Interviewer: The target is sulfopyruvate decarboxylase from a Deltaproteobacteria bacterium: MKDSVVHEVVDSLKEAGVKFVSYLPDSWFKKIYFRFLDDPDFITRPVSNEGVGVGLCCGAWLGGMKAVMLMENTGVRMACDQLARLGMSVGLPCFMIIPYRGDIGDKPTYAVAHGKTMLPVLEALQIPYLIVRDEGQIRQGIRRCLTTLSATNYHVALIMGAEVCVEDL

The starting binder is this nanobody: QVQLQESGGGLVQAGGSLRLSCKASGIDLITYSTTWYRQAPGKERELVALILPGGNTITVDSVKGRFTISRDNVQNTVYLEMNNLKPEDTAVYYCNAVNPETLADYWGQGTQVTVSS

Here is the predicted structure of the unmutated complex.
């Protein structure tokens, strides 16, 4: 990920008032995690399970704090029960930023299941999403997602294509 | 040329009903997330309801049970059915369509809804 993209993501989240960051590491987002861990304006917590990360973000939102969960698109499948229970039954939202692994034009190997299932699962969970494929879209994408989430009290996903996540694509 | 045209606004007494329409040309709303926003004088524009490309709908708590969003794919039109209207529902209502995969973003010009007490 180019340093300009890392800055745009972090600065856009800060400008939107996001204070809490939960993440499960993904190789495409590696540089982003170090920026959050080094910035005292963020409360940053790694997790070992995507469902726990969703729960922490929902809890932060309940406590009046804007939050984000960073996870790979496998996390949508892994957190399916937590997303359904917290969003549909309890009414607590989680904002997610997700790399689009296994998208058309990506490598067809280990990422295929991720690319084939992410959007259908988001749709089944009734989760609105936007896909950003250009660096110039990141700021408006984050603002729009957080506006929708705050208005609806429901999950929203920002999906980042390989075009912004991977250098030398 | 892409155009969203809102209609169906007007003056109604409290407890009354209105049906807003957002007719699209130049795009197919079935591939868009379509959202109704409203803006009262001196207030920020706020989201009211949205319908996803797959047909799933979300409404905000303040209008839940009173407002219903729907889409007619043949007419290429998104509706907002507003029941049990209250004076606080008075606003200009805007239709917005966003393609979630391209971020193409279109707005209508708005329709006035006025609810008298």
């Amino acid at each position: 990920m180019k340093d300009s993209v890392v800055h745009e993501v972090v600065d856009s989240l800060k400008e939107a008032g996001v204070k809490f960051v939960s993440y499960l590491p993904d190789s495409w987002f590696k540089k982003i995690y170090f920026r959050f861990l080094d910035d005292p304006d963020f409360i940053t917590r790694p997790v070992s399970n995507e469902g726990v990360g969703v729960g922490l973000c929902c809890g932060a939102w309940l406590g009046g704090m804007k939050a984000v969960m960073l996870m790979e698109n496998t996390g949508v499948r892994m957190a399916c029960d937590q997303l359904a229970r917290l969003g549909m039954s309890v009414g607590l939202p989680c904002f997610m930023i997700i790399p689009y692994r296994g998208d058309i034009g990506d490598k067809p190997t280990y990422a295929v299941a991720h690319g084939k299932t992410m959007l259908p699962v988001l749709e089944a969970l009734q989760i609105p999403y936007l896909i950003v494929r250009d660096e110039g879209q990141i700021r408006q994408g984050i603002r729009r997602c957080l506006t929708t989430l705050s208005a609806t009290n429901y999950h929203v996903a920002l999906i980042m294509g390989a075009e912004v996540c991977v250098e030398d694509l | 040329q892409v155009q969203l045209q809102e209609s169906g606004g007007g003056l109604v007494q409290a407890g009354g009903s209105l049906r807003l329409s957002c007719k699209a040309s130049g795009i197919d709303l079935i591939t868009y997330s379509t959202t109704w926003y409203r803006q009262a004088p001196g207030k920020e524009r706020e989201l009211v309801a949205l319908i996803l490309p797959g047909g799933n709908t979300i409404t905000v708590d303040s209008v839940k049970g009173r407002f219903t969003i729907s889409r007619d794919n043949v007419q290429n039109t998104v509706y907002l059915e507003m029941n049990n209207l209250k004076p606080e529902d008075t606003a200009v209502y805007y239709c917005n369509a966003v393609n979630p995969e391209t971020l193409a973003d279109y707005w209508g010009q708005g329709t006035q809804v006025t609810v008298s007490s």

All structures and binding effects here come from computation, not measurement.

Numbering each chain sequentially, the first step is S33E+G54Y+L103T. Binder S33 and G54 have no steady contacts, while L103 rests on target L130 and Q137. Is it true, as my colleague thinks, that this variant binds more poorly?

Designer: No, it is predicted to bind more strongly and becomes the incumbent. E33 forms a salt bridge with target R144, T103 hydrogen-bonds to the target's I131 backbone, and binder V98 gains contact with L130. Y54 has no steady partner. The new polar pairings plausibly help, though no edit is isolated.

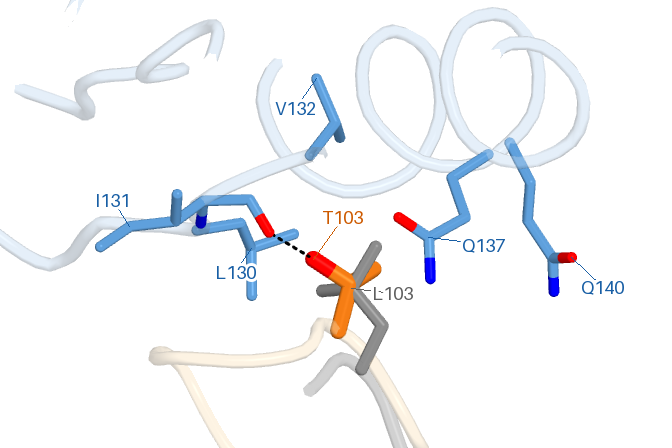
L103T near target L130, I131, V132, Q137 and Q140, with the old side chain gray, the new one orange and target residues blue. Dashes in these pictures mark polar contacts in a single prediction; the text goes by what most predictions agree on, which may be fewer bonds.

Interviewer: Binder L52, in CDR2, lies against target Q126 and P128, and V98, in CDR3, against L130 and R144. What do you expect from L52P+V98A?

Designer: Binding is likely much impaired, and no reliable bound arrangement emerges. Proline may distort CDR2, while alanine offers less packing surface.

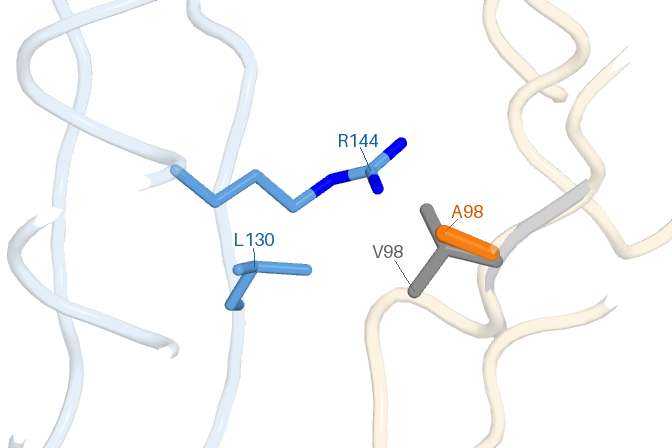
V98A overlaid on the earlier pose, beside target L130 and R144.

Interviewer: Binder P100 sits against target Y129 and shares a backbone hydrogen bond with I131. Is P100E likely to strengthen binding?

Designer: No, it probably weakens it greatly, leaving the binder's placement uncertain. Proline's ring may hold CDR3 in shape for pairing with that target strand, which flexible glutamate would do poorly.

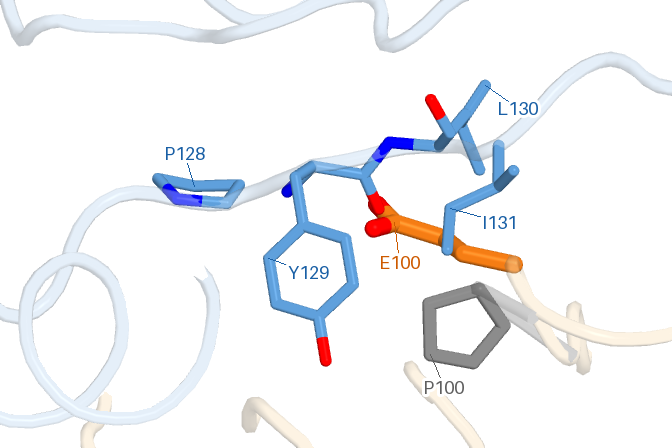
P100E overlaid on the earlier pose, beside target P128, Y129, L130 and I131.

Interviewer: Binder N96 hydrogen-bonds to target R144, T102's backbone to Q137, and T103 to the I131 backbone. How does N96G+T102I+T103A alter the interaction?

Designer: The predicted interaction is sharply diminished, with no dependable structure. Removing these polar side chains together may cost CDR3 both hydrogen bonds and shape.

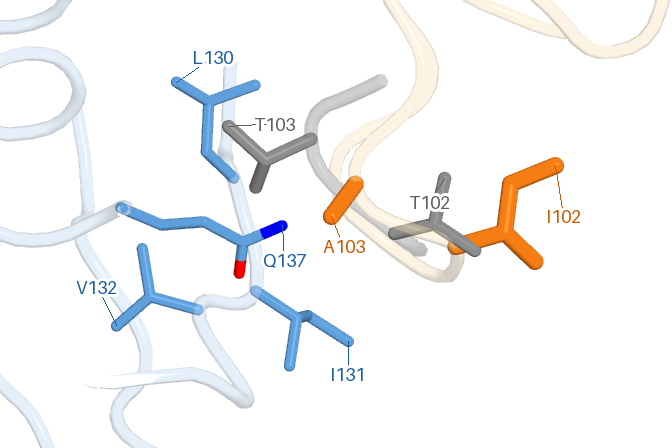
T102I+T103A overlaid on the earlier pose, near target L130, I131, V132 and Q137.

Interviewer: Binder L50 grazes target T148 and T152, and P100 meets Y129 and I131. Could L50T+P100F give a tighter hold?

Designer: No, a far looser hold is predicted, with no clear binding position. Losing proline's constraint is again a suspect, though L50T may contribute.

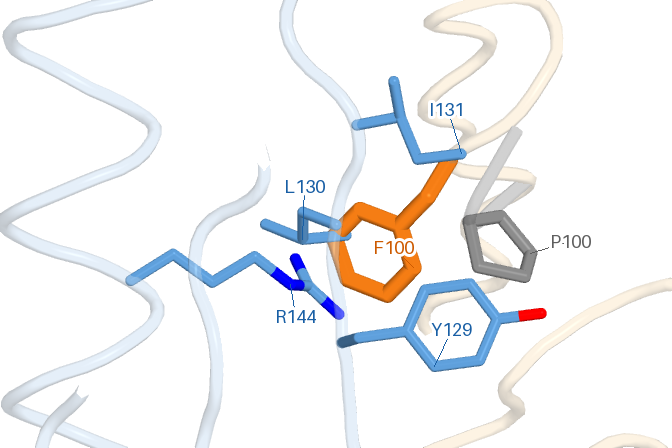
P100F overlaid on the earlier pose, near target Y129, L130, I131 and R144.

Interviewer: L50P+I58L+T102S changes that same L50, along with I58, which contacts target P128 and T152, and T102, whose backbone bonds to Q137. How does it stack up against the incumbent?

Designer: Far behind in predicted binding, and the complex is unresolved. Proline could disrupt the strand leading into CDR2, but its effect cannot be separated from the others.

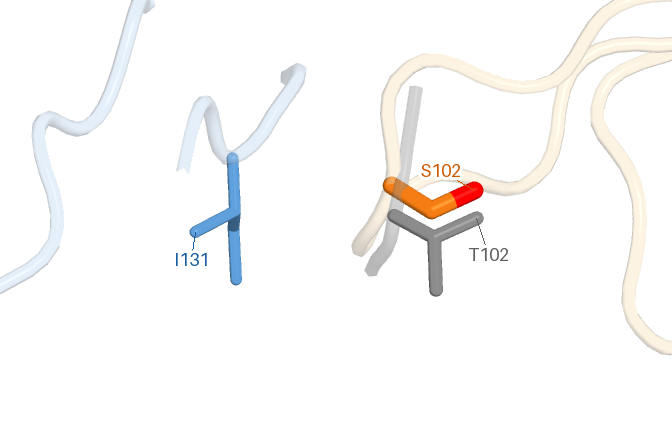
T102S overlaid on the earlier pose, beside target I131.

Interviewer: Binder V98 nestles against target L130 and R144. My colleague thinks V98Q binds more poorly. Do you agree?

Designer: Yes, much more poorly in the prediction, which settles on no trustworthy pose. The site seems to suit a compact nonpolar group, and glutamine is longer and polar.

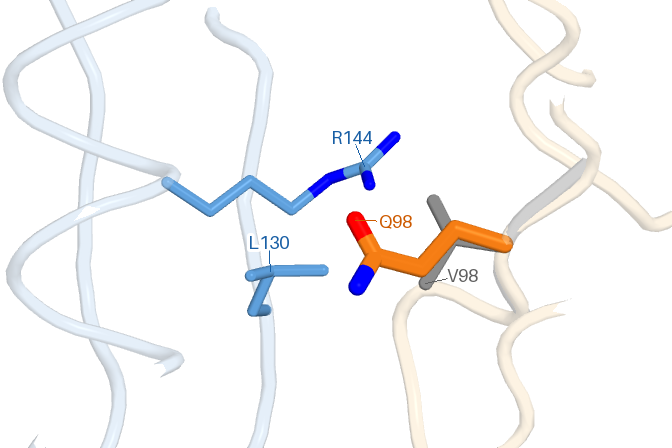
V98Q overlaid on the earlier pose, beside target L130 and R144.

Interviewer: Binder L52 touches target Q126 and P128, and N56 also leans on Q126. What is the expected outcome of L52F+N56M?

Designer: Likely severely impaired, without reliable contacts to inspect. Two larger side chains may crowd this target loop.

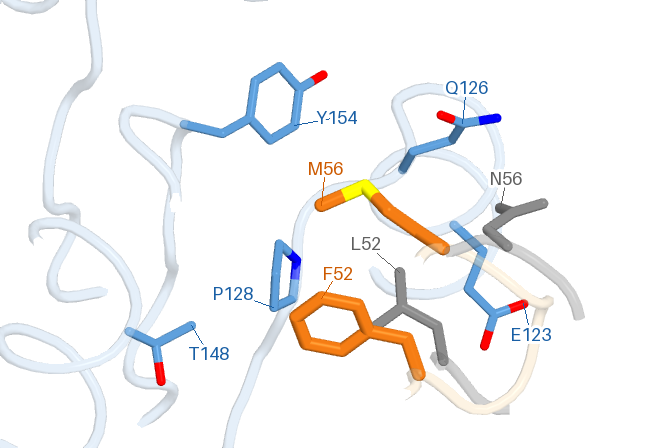
L52F+N56M near target E123, Q126, P128, T148 and Y154.

Interviewer: Binder T35, in CDR1, just brushes target R144. Is T35K likely to strengthen binding?

Designer: No, it probably weakens it drastically, and no convincing complex appears. Lysine would bring a positive charge close to the arginine, so repulsion is a reasonable explanation.

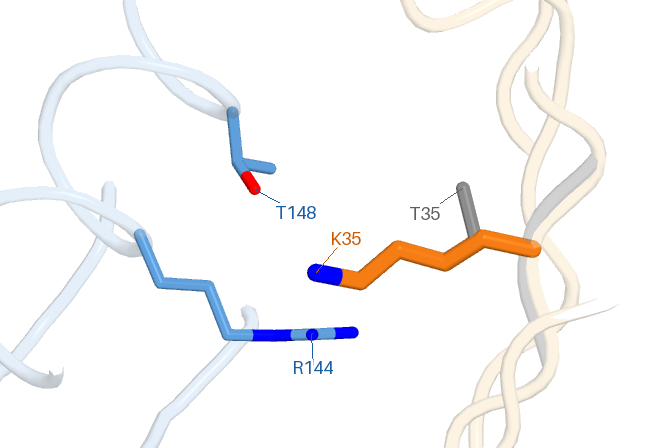
T35K overlaid on the earlier pose, beside target R144 and T148.

Interviewer: Binder L52 still meets target Q126 and P128, and T102's backbone bonds to Q137. What does L52F+T102Q do to the interaction?

Designer: The computed interaction is greatly diminished, its geometry uncertain. Both variants containing L52F fare badly, suggesting that the ring fits poorly, although neither tests it alone.

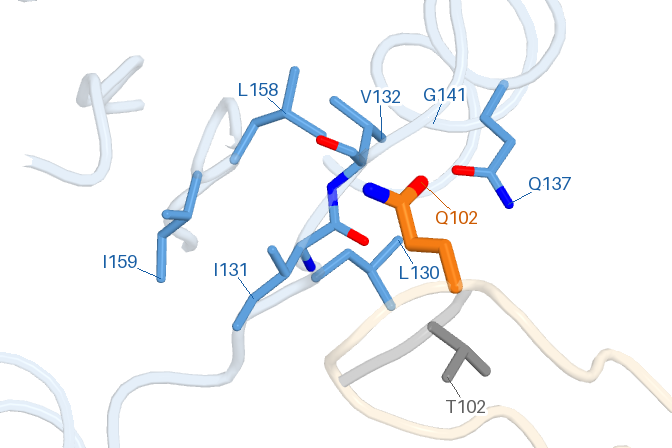
T102Q overlaid on the earlier pose, near target L130, I131, V132 and Q137.

Interviewer: Binder N56 rests against target Q126. Could N56G tighten the hold?

Designer: Yes, a tighter hold is predicted, and N56G joins the incumbent. G56 only skims Q126, so the contacts don't explain the gain. Glycine's backbone freedom may ease the CDR2 turn.

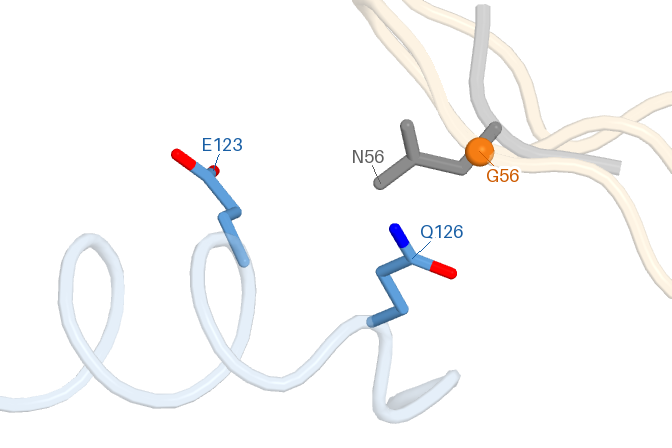
N56G beside target E123 and Q126.

Interviewer: Binder P100 engages target Y129 and I131, while T102's backbone bonds to Q137. How does P100I+T102Q compare with the new incumbent?

Designer: Far behind in modelled binding. I100 keeps proline's contacts, and Q102 keeps its backbone bond while adding packing against target L130 and Q137 and a hydrogen bond to the I131 backbone. But the binder shifts, its V98 leaves L130, and its D105 loses a salt bridge to target R144. Those losses may outweigh the local gains.

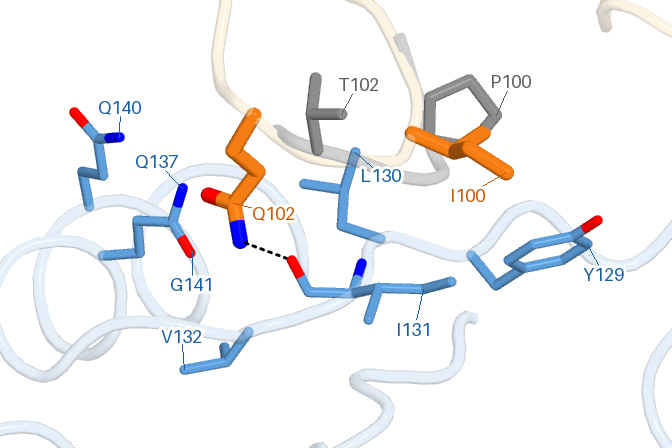
P100I+T102Q near target Y129, L130, I131 and Q137.

Interviewer: Binder L29 and A104 lack steady partners, and T103 bonds to the target's I131 backbone. Does L29F+T103R+A104G bind more poorly, as my colleague suspects?

Designer: Yes, it is predicted to bind far more poorly, with no settled placement. Arginine may be too long for this site, or glycine may loosen CDR3. The cause remains open.

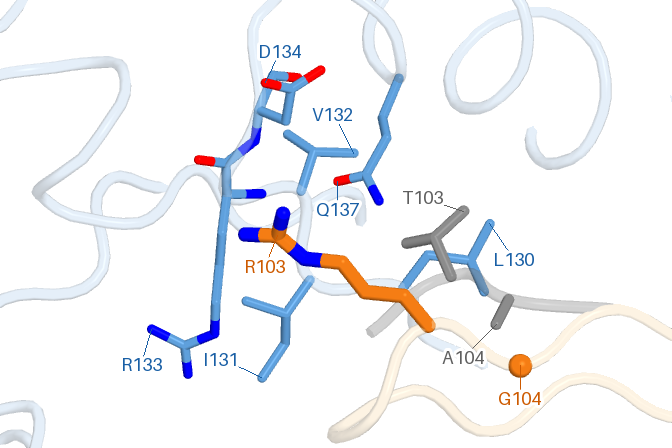
T103R+A104G overlaid on the earlier pose, near target L130, I131, R133 and Q137.

Interviewer: What should we expect from T103W alone, replacing that threonine bonded to target I131?

Designer: Likely impaired binding. W103 keeps the bond and spreads over target L130, V132, Q137, Q140 and G141. Binder P100 gains contact with L130, and binder E101 with I131. However, V98 loses L130 and T102 loses its bond to Q137. The big ring may be accommodated at its neighbors' expense.

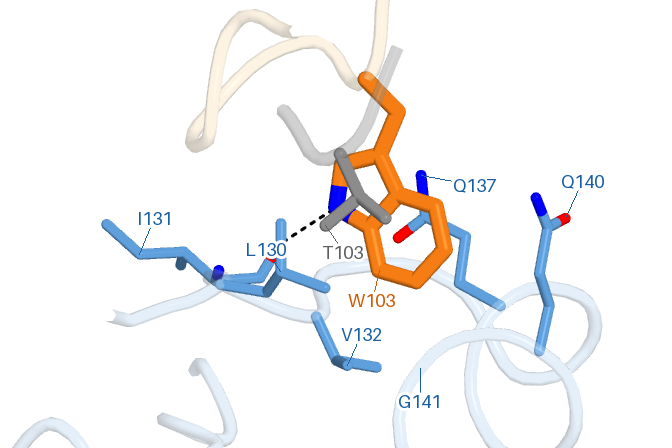
T103W among target L130, I131, V132, Q137, Q140 and G141.

Interviewer: Binder V98 contacts target L130 and R144, while E101 lightly touches L119, Y129, I131 and R133. Is V98R+E101H likely to strengthen binding?

Designer: No, it probably weakens it severely, and no credible pose results. Adding positive charge near R144 and removing negative charge near R133 could both be unfavorable.

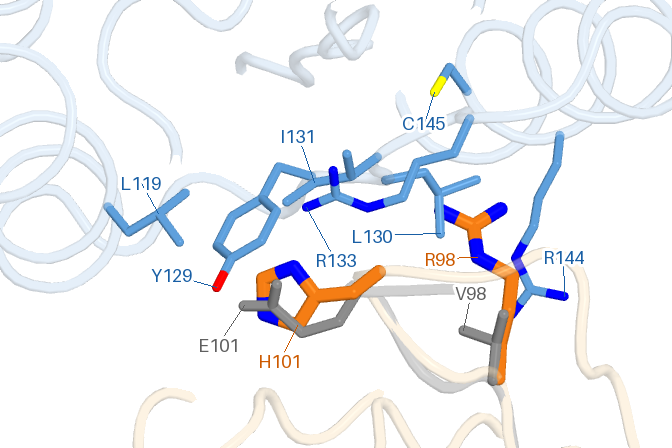
V98R+E101H overlaid on the earlier pose, near target L119, Y129, L130, I131, R133 and R144.

Interviewer: Binder I30 makes no lasting contact, and D105 forms a salt bridge with target R144. How does I30S+D105E alter the interaction?

Designer: The predicted interaction is enhanced, and both edits are kept. E105 retains the bridge, while S30 has no steady partner. Binder Y54 now lies against target E123 and Y129 and hydrogen-bonds to the I127 backbone, although V98 loses L130 and T102 its bond to Q137. Glutamate's longer reach may let CDR2 settle closer, but I30S could also contribute.

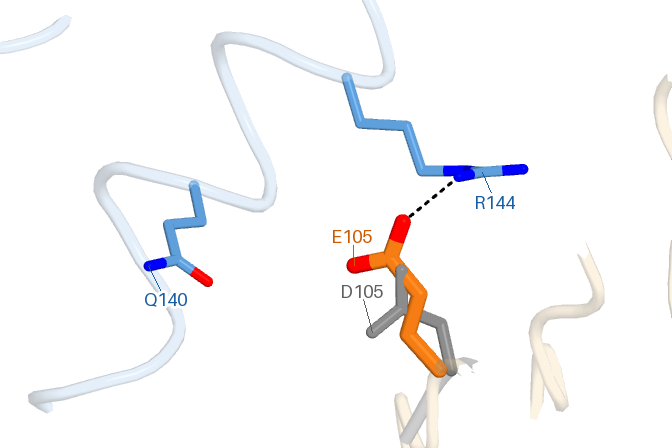
D105E beside target Q140 and R144.

Interviewer: Binder V98 now rests on target R144, and N99 grazes L130. Could V98W+N99H give a tighter hold?

Designer: No, the expected hold is far looser. W98 reaches target L130, Q140 and R144, but H99 has no steady contact, the binder moves, and its T103 loses packing against L130. Tryptophan's bulk may push the interface out of alignment.

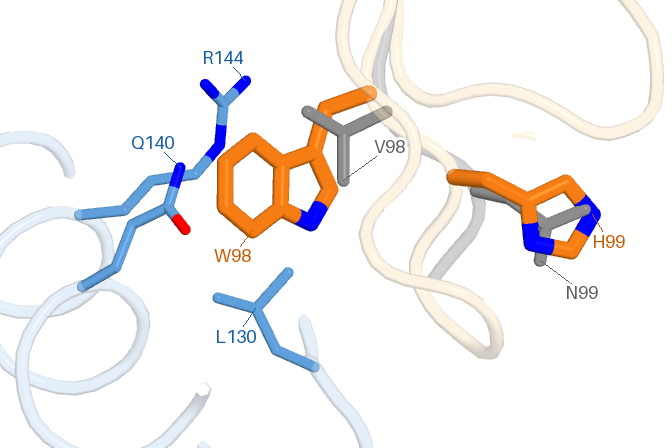
V98W+N99H near target L130, Q140 and R144.

Interviewer: Which design comes out best overall?

Designer: The one carrying I30S+S33E+G54Y+N56G+L103T+D105E, predicted to bind far better than the start and modelled with a confident interface: QVQLQESGGGLVQAGGSLRLSCKASGIDLSTYETTWYRQAPGKERELVALILPYGGTITVDSVKGRFTISRDNVQNTVYLEMNNLKPEDTAVYYCNAVNPETTAEYWGQGTQVTVSS

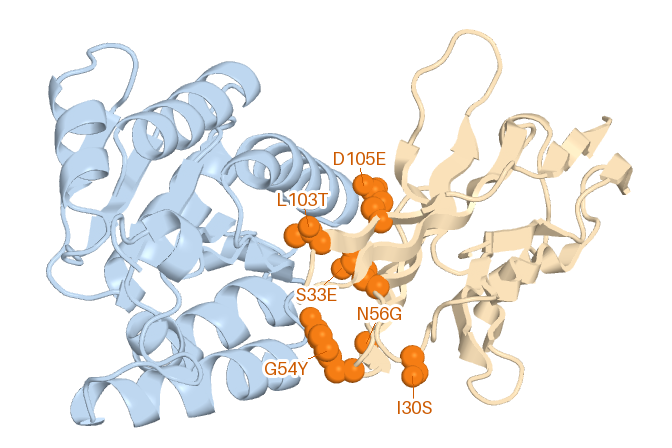
The final complex, with the target pale blue, the binder pale orange and side chains that differ from the start as orange spheres.

Interviewer: What does this target want from a binder?

Designer: The predictions favor surrounding target R144 with acidic side chains at binder positions 33 and 105, a hydrogen-bonding asparagine at 96 and a compact valine at 98. Along the target's strand, they favor proline at 100, against Y129 and backbone-paired with I131. Small, polar threonine suits position 103, where it ends up touching target L130, V132 and Q137 and hydrogen-bonding to Q137.

In CDR2, the favored design places aliphatic L52 and I58 on target P128, tyrosine at 54 against E123 and Y129, and glycine at 56. Framework L47 and V60, never varied, provide nonpolar contact around target A151.

The predictions disfavor positive charge near R144, replacing P100 or V98, and tryptophan at 103. Proline at 50 or 52 and phenylalanine at 52 also look risky, though they appear only alongside other edits. Added bulk tends to lower predicted binding here when it disturbs neighboring contacts, even if the new side chain touches more of the target.